Interviewer: What surface does the antibody Fv cover on this DapH/DapD/GlmU-related protein from Erysipelotrichales?

Designer: Mostly loops, along with a few strand residues and the C-terminal tail. Acidic side chains lie among aromatic and aliphatic ones. All structures here are models, so every effect on binding is a prediction rather than a measurement.

Interviewer: The target sequence is: MDFLKRAQGLEFAYPIVIEDDVWLGANVIVMPGITIGKGAVIGAGSIVTKNIPPYVVAYGNPCQVQKKLIEDKA

The starting design is: VH: EVQLVESGGGLVKPGGSLKLSCAASGFPFDDFLMSWVRQSPEKRLEWVATIQQVIEQQYYPDSVKGRFTISRDNAKNTLYLQMSSLRSDDTAIYYCTRGFGHTPSFRYWGQGTILTVSS VL: DIVVTQSPKFMSTSAGDRVSITCKARQDIGNKLNWYQQKPGQSPKLLIYRASNRHTGVPDRFTGSGSGTDFTLTISSVQSEDVADYFCQQYHNNLVTFGAGTKLELK

Predicted starting complex, target first:
């Protein structure tokens, strides 16, 4: 996705944003344009097709939020 | 107040097995990833296992993979480390740890329990 | 496993000196690096998380810096209570490794 679009210089980028303290399990696939919120835990093998809110556990294909987590402040 | 209290260490012969326990209190145990970290007599720190909250997916370094199993009992607020095929280089203090920010950034450590593997 | 190389192994310094400890990762780990202090007879204590953030109660003289592959812990004015072992630790890609440690002593 990235190389050809960047070479053209005029296309909109569909960035993936992984915020701080995110844990991605093995073999997670994140679609273009997705943000995974701070402190999210993503289960192995998940296919993330929608934004993931902060401080949740999410998994599956498609990846769905399963539980809210406590924000662990310093 | 967060507390982590390890138990179950002892003297074991090579090839033996031992199960460590960590009693946790002062926080919602189910919500946090938990880990075991060991420290050798030479003071080297080595991570040996992590188990995630909810999913309970387990992670190990190659040095212990296939020999050690981390598990948790959320009803008892207890973390376990089942060790088998023990070697002399498994001799260490074993610490129970709780992560910070839902990552293996080890904010809380127990006092440790000592495992000695010797003939 | 991502090897992290910590240096120096041993440091002898005077109170009030500025000292630096480095940790080098073999690959880009972003900011996924922590620093720990361990005083004699105690469990390790988290000092710095995500490369540069002081954990609660850590004095201002401790500063973490760096990203990617090169990380530094700096103590701007060493105090006697800073005599300890210091460890870096990375957690990139679900795997954890520690540096070999740095022993800080006063002359």
């Amino acid at each position: 996705m990235d190389f050809l679009k960047r070479a053209q210089g005029l296309e909109f980028a569909y960035p993936i944003v992984i915020e701080d303290d995110v844990w991605l399990g093995a073999n997670v696939i994140v679609m273009p344009g997705i943000t995974i919120g701070k402190g999210a835990v993503i289960g192995a093998g998940s296919i993330v097709t929608k934004n993931i809110p902060p401080y949740v556990v999410a998994y599956g294909n498609p990846c769905q939020v399963q539980k809210k987590l406590i924000e662990d402040k310093a | 107040e967060v507390q982590l209290v390890e138990s179950g260490g002892g003297l074991v012969k090579p090839g033996g097995s031992l199960k460590l326990s960590c009693a946790a209190s002062g926080f919602p145990f189910d919500d946090f990833l938990m880990s075991w970290v060991r420290q050798s007599p030479e003071k080297r720190l080595e991570w040996v296992a992590t188990i995630q909250q909810v999913i309970e997916q387990q992670y190990y370094p190659d040095s212990v993979k296939g020999r050690f199993t981390i598990s948790r009992d959320n009803a008892k607020n207890t973390l376990y480390l089942q060790m088998s095929s023990l070697r002399s280089d498994d001799t260490a203090i074993y610490y129970c740890t709780r992560g910070f920010g839902h990552t293996p950034s080890f904010r809380y450590w127990g006092q440790g329990t000592i495992l000695t593997v010797s003939s | 496993d991502i090897v992290v190389t910590q240096s120096p192994k041993f440091m002898s310094t005077s109170a009030g000196d500025r000292v630096s400890i480095t940790c080098k990762a073999r690959q880009d780990i972003g900011n996924k690096l922590n620093w720990y202090q361990q005083k004699p007879g105690q469990s390790p204590k988290l000092l710095i998380y995500r490369a540069s953030n002081r954990h609660t109660g850590v004095p201002d003289r401790f500063t973490g810096s760096g990203s990617g592959t090169d990380f530094t812990l700096t103590i701007s004015s060493v105090q006697s209570e800073d005599v300890a072992d210091y460890f870096c630790q990375q957690y990139h890609n679900n795997l954890v490794t520690f540096g070999a440690g740095t022993k800080l002593e006063l002359k």

Numbering is sequential along each chain. HC and LC mark the antibody's heavy and light chains, and unmarked residues belong to the target.

With this design as the baseline, what happens with HC Ile55 to Val and HC Arg98 to Ile?

Designer: HC Ile55 rests against Val57 and Tyr59, and HC Arg98 forms a salt bridge with Asp72. The pair is computed to be strongly unfavorable, with no reliable docking. Shortening a hydrophobic side chain or removing the charge could be responsible.

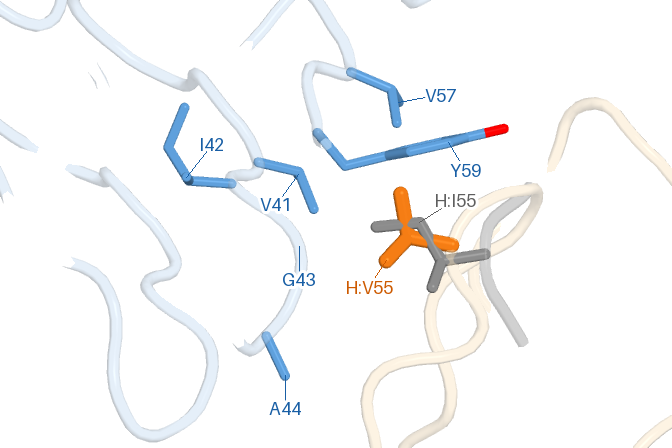
HC Ile55 to Val near Val57 and Tyr59, with the old side chain gray, the new one orange and target residues blue. These views use one predicted model apiece and draw its polar contacts as dashes; the text follows the consensus of the predictions, so the two can differ.

Interviewer: And HC Pro28 to Arg with HC Gly101 to Tyr?

Designer: The proline touches Ile70, while the glycine's backbone hydrogen-bonds to Asp72. This variant is expected to hurt, and its placement is uncertain. A bulky ring may not fit where the glycine sits.

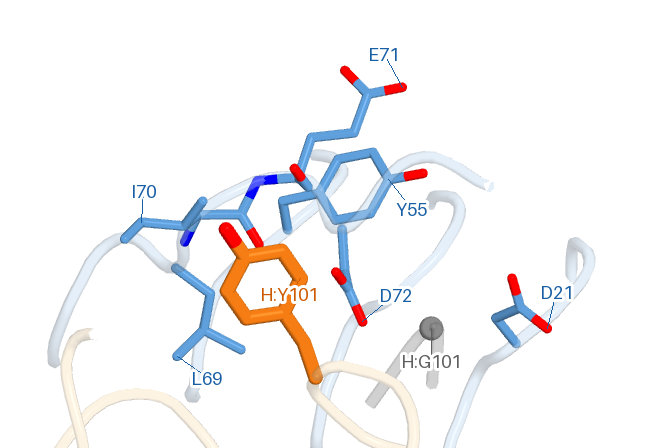
HC Gly101 to Tyr near Asp21, Tyr55 and Asp72, overlaid on the baseline pose.

Interviewer: What about HC Phe100 to Arg and HC Gly101 to Asn?

Designer: The phenylalanine lies along the tail, from Asp72 to Ala74, next to the glycine's backbone bond. Together the mutations are predicted to be beneficial and become the baseline. HC Arg100 makes a salt bridge with Asp21. HC Asn101 hydrogen-bonds to Asp21 and the Asp72 backbone while keeping the original bond. Linking these acidic sites probably outweighs losses elsewhere, including HC Tyr59's hydrogen bond to Trp23.

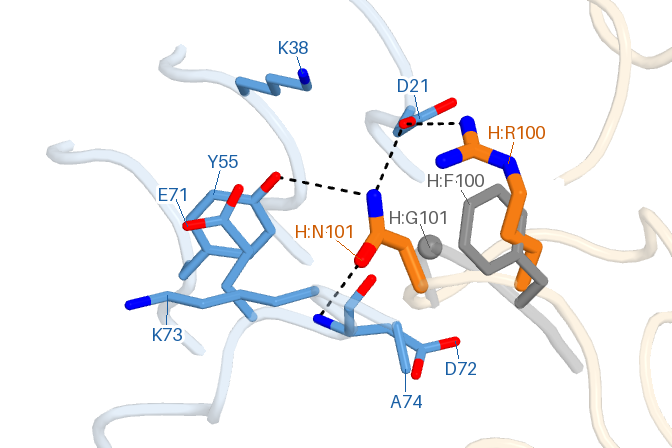
HC Phe100 to Arg and HC Gly101 to Asn near Asp21 and Asp72.

Interviewer: How do HC Pro28 to Tyr and HC Gln57 to Leu fare?

Designer: They replace residues touching Ile70 and Ala44, respectively. The result is computed to be very unfavorable, with no dependable pose. Proline's rigidity or glutamine's polarity may matter, but the contacts don't settle it.

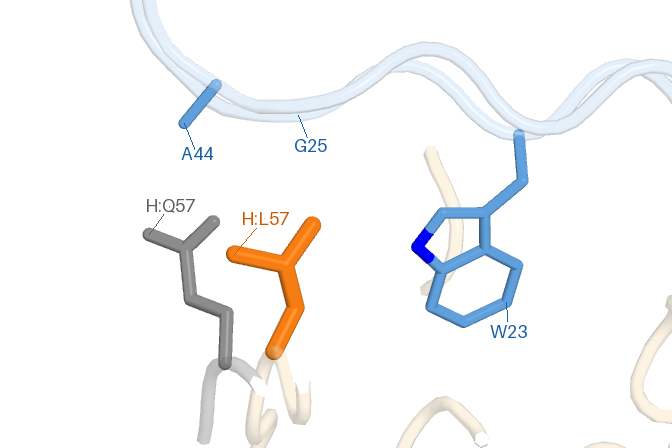
HC Gln57 to Leu near Trp23, Gly25 and Ala44.

Interviewer: Take HC Gly99 to Arg with LC Asn94 to Leu.

Designer: The glycine grazes Asp72. The asparagine leans on Trp23 and hydrogen-bonds to the Leu24 backbone. Changing both is expected to hurt. The arginine finds no steady partner, the leucine lies against Asp21, and the antibody shifts, losing further contacts with Trp23. Leucine's side chain cannot hydrogen-bond, which may loosen this edge.

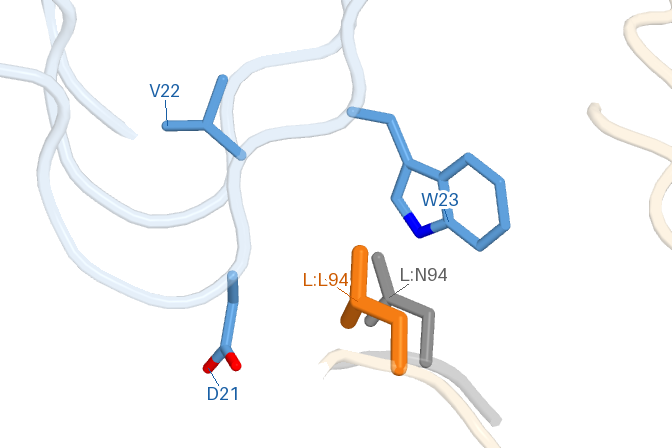
LC Asn94 to Leu near Asp21 and Trp23, with the old binder overlaid on the new pose.

Interviewer: What of HC Arg100 to Asn and HC Arg107 to Met?

Designer: These arginines pair with Asp21 and Asp72, respectively, and HC Arg107 also binds the Ala74 backbone. The variant is predicted to be highly deleterious and lacks a trustworthy pose. Stripping positive charge from opposite the aspartates is the likely cause.

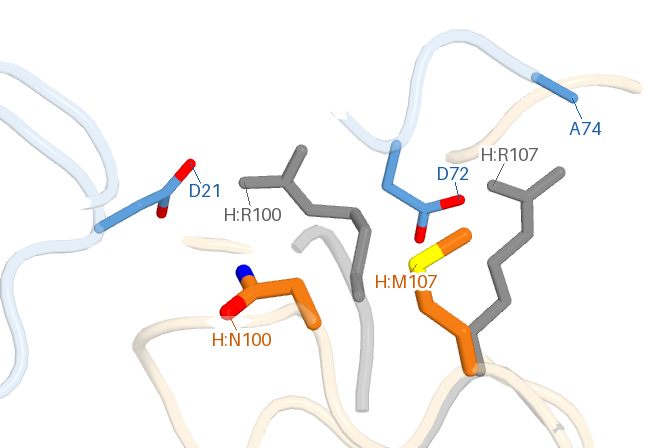
HC Arg100 to Asn and HC Arg107 to Met near Asp21, Asp72 and Ala74, overlaid on the baseline pose.

Interviewer: And HC Gln57 to Glu with HC His102 to Tyr?

Designer: The glutamine touches Ala44. The histidine sits against Val41 and Leu69 and hydrogen-bonds to the Ile70 backbone. This combination is computed to be favorable and is carried forward. Tyrosine preserves those interactions, while glutamate adds contact with Gly43 and a hydrogen bond to the Ala44 backbone. HC Tyr59 also bonds to the Ala26 backbone. The extra backbone bonds may explain the gain, though neither mutation is isolated.

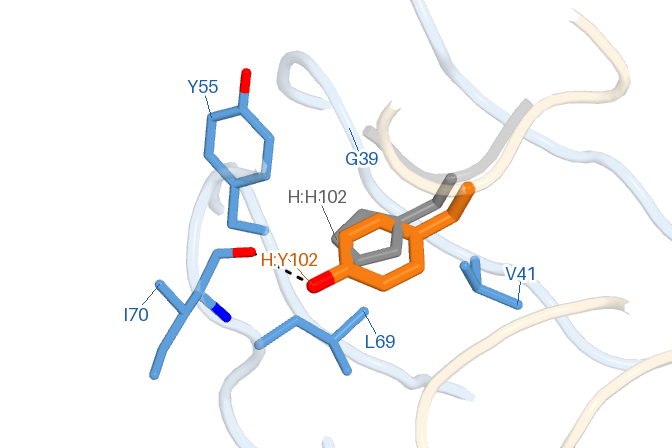
HC His102 to Tyr near Val41, Leu69 and Ile70.

Interviewer: Suppose we take HC Tyr102 to Phe and LC Arg50 to Ile?

Designer: The tyrosine holds that bond to Ile70, and the arginine forms salt bridges with Asp20 and Asp21, despite nearby Lys38. The swap is expected to hurt. Phenylalanine adds contact with Gly39 and Tyr55 but loses the hydrogen bond, and isoleucine merely rests on Asp20. The added packing apparently cannot replace the polar interactions.

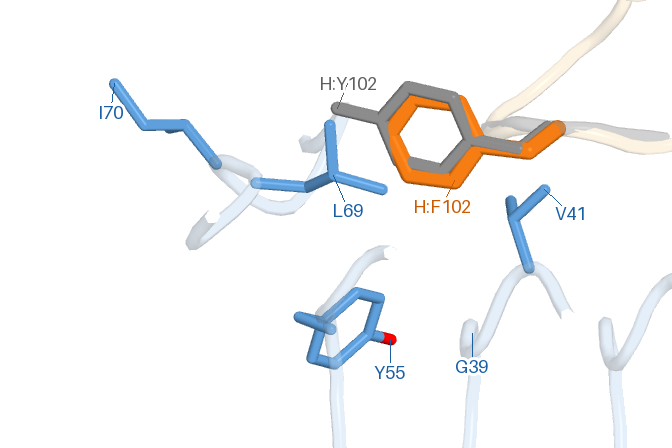
HC Tyr102 to Phe near Gly39, Val41, Tyr55, Leu69 and Ile70.

Interviewer: What follows from HC Ile55 to Pro and HC Arg107 to Phe?

Designer: The isoleucine now touches Gly43, and the arginine pairs with Asp72. Their replacement is predicted to be severely deleterious, leaving the binding mode unresolved. Proline may distort CDR-H2, and phenylalanine cannot form the salt bridge.

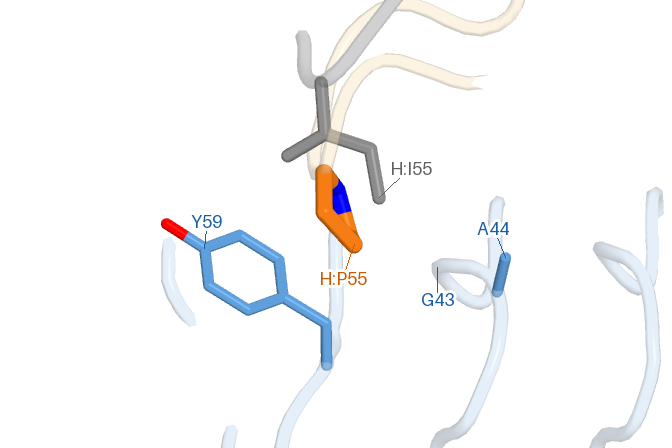
HC Ile55 to Pro near Gly43, Ala44 and Tyr59.

Interviewer: How about HC Glu57 to Gln with HC Asn101 to Val?

Designer: The glutamate contacts Gly43 and Ala44, and the asparagine links Asp21 with Asp72. This variant is computed to be sharply unfavorable, without a credible pose. Earlier baselines accommodate HC Gln57, so suspicion falls on valine, which lacks asparagine's hydrogen-bonding amide.

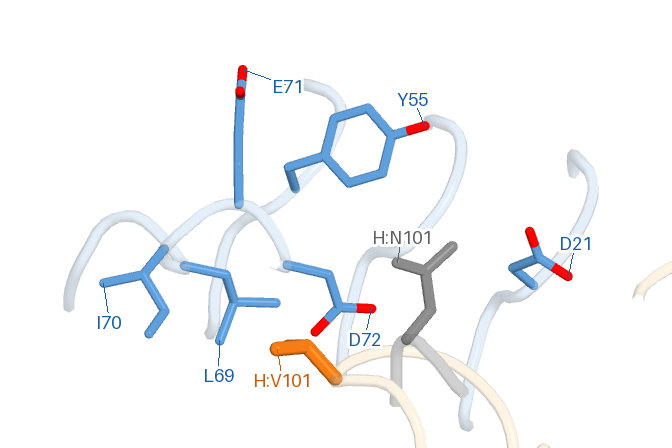
HC Asn101 to Val near Asp21, Tyr55 and Asp72.

Interviewer: And LC Asn31 to Lys with LC His55 to Tyr?

Designer: The original residues only brush Asp20 and Ala74, respectively. The pair is predicted to be neutral, so the baseline stays. Lysine makes no lasting contact and tyrosine still just skims Ala74, suggesting that both are too peripheral to contribute much.

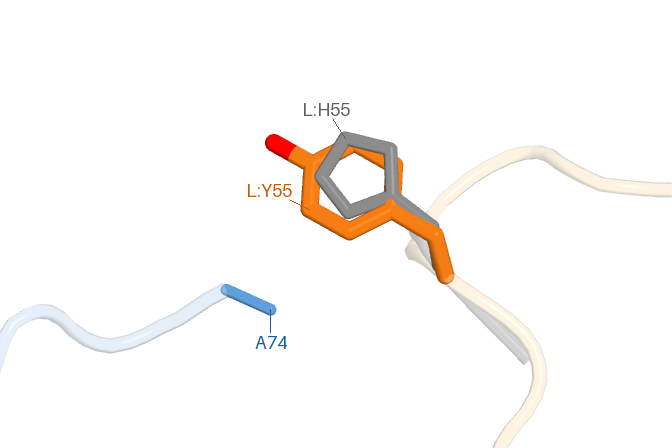
LC His55 to Tyr near Ala74.

Interviewer: What do HC Arg100 to Lys and LC Asn31 to Arg do?

Designer: HC Arg100 pairs with Asp21, while LC Asn31 grazes Asp20. Although no positive charge is lost, the variant is expected to hurt. Lysine bonds to the Ala74 backbone instead of Asp21, and LC Arg31 has no stable partner. Arginine's reach and broad guanidinium group may be what suit HC position 100.

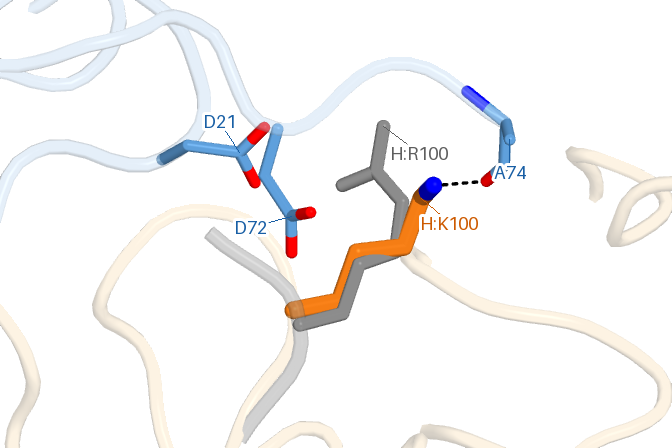
HC Arg100 to Lys near Asp21, Asp72 and Ala74.

Interviewer: Consider HC Asp30 to Thr and HC Phe32 to Tyr.

Designer: In this baseline they make only glancing contact with Lys67 and Asp72, respectively. The effect is predicted to be neutral, and neither is kept. Threonine remains marginal, while tyrosine gains a hydrogen bond to Asp72. The contacts don't explain why that brings no benefit.

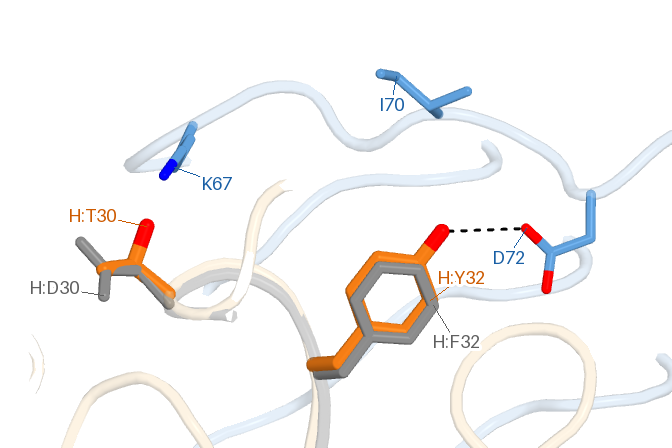
HC Asp30 to Thr and HC Phe32 to Tyr near Lys67, Ile70 and Asp72.

Interviewer: What about HC Ile55 to Phe and HC Ser105 to Gln?

Designer: The isoleucine rests on Gly43, and the serine has no consistent target contact. These mutations are computed to be strongly favorable and form the new baseline. Phenylalanine spans Gly43 and Tyr59, and glutamine hydrogen-bonds to Asp21. HC Val54 and HC Asn101 also gain packing, on Val41 and Tyr55. Plausibly the ring covers the surface left open by glycine while the longer polar side chain reaches the acidic loop. Either or both could drive the gain.

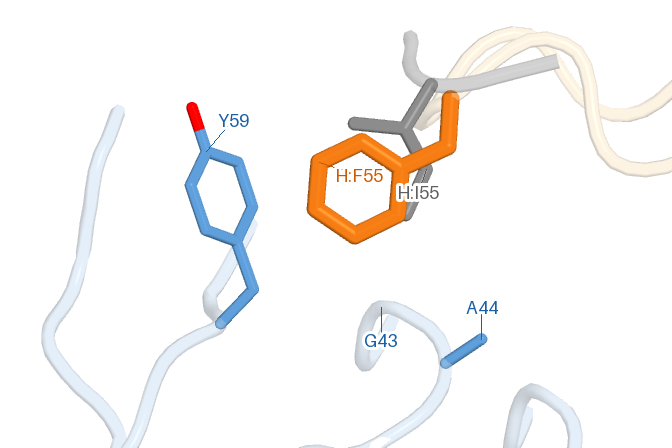
HC Ile55 to Phe near Gly43, Ala44 and Tyr59.

Interviewer: And HC Gln53 to Trp with HC Asn101 to Glu?

Designer: The glutamine lightly touches Val57, Lys67 and Leu69. The asparagine hydrogen-bonds to Asp21, Tyr55 and Asp72. This pair is expected to hurt badly, and no convincing pose emerges. Glutamate would put negative charge between aspartates, and tryptophan may crowd its neighbors.

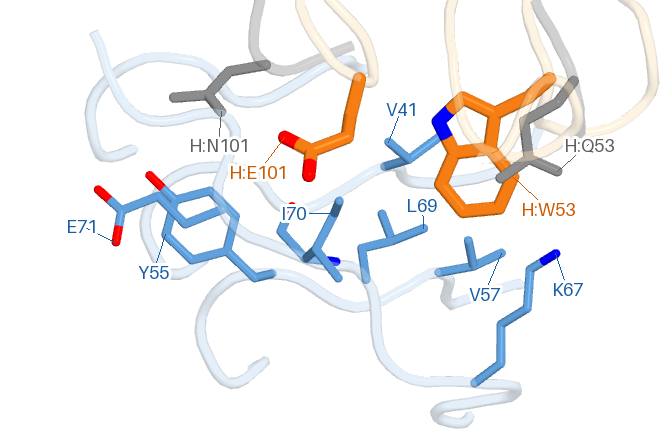
HC Gln53 to Trp and HC Asn101 to Glu near Asp21, Val57, Lys67 and Leu69, overlaid on the baseline pose.

Interviewer: Which design comes out best overall?

Designer: The one carrying HC Phe55, Glu57, Arg100, Asn101, Tyr102 and Gln105, with the LC unchanged. Its interface is confidently modeled, and it is predicted to be far more favorable than the start.

Its sequence is: VH: EVQLVESGGGLVKPGGSLKLSCAASGFPFDDFLMSWVRQSPEKRLEWVATIQQVFEEQYYPDSVKGRFTISRDNAKNTLYLQMSSLRSDDTAIYYCTRGRNYTPQFRYWGQGTILTVSS VL: DIVVTQSPKFMSTSAGDRVSITCKARQDIGNKLNWYQQKPGQSPKLLIYRASNRHTGVPDRFTGSGSGTDFTLTISSVQSEDVADYFCQQYHNNLVTFGAGTKLELK

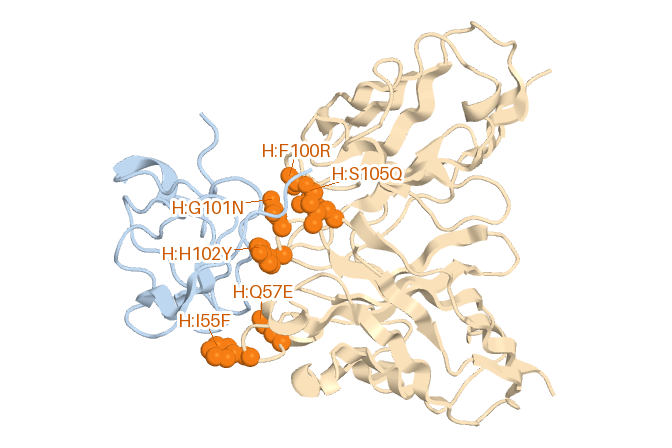
The final complex, with the target pale blue, the binder pale orange and side chains that differ from the start as orange spheres.

Interviewer: So what does this target want from a binder?

Designer: The predictions favor positive and polar partners for its aspartates. Arginines at HC 100 and LC 50 serve the Asp20 and Asp21 loop, joined by glutamine at HC 105. Arginines at HC 98 and 107 serve Asp72, and a compact, neutral asparagine at HC 101 links the sites.

On the hydrophobic surface, they favor phenylalanine at HC 55 over Gly43 and Tyr59, and tyrosine at HC 102 against Val41 and Leu69, bonding to the Ile70 backbone. Glutamate at HC 57 and asparagine at LC 94 supply further backbone bonds, the latter beside Trp23.

They argue against replacing those arginines, even with lysine at HC 100, against hydrophobic or acidic residues at HC 101, and against valine or proline at HC 55. Extra positive charge with no partner offers no evident gain. Because the mutations come in pairs, each preference for a single position remains an inference.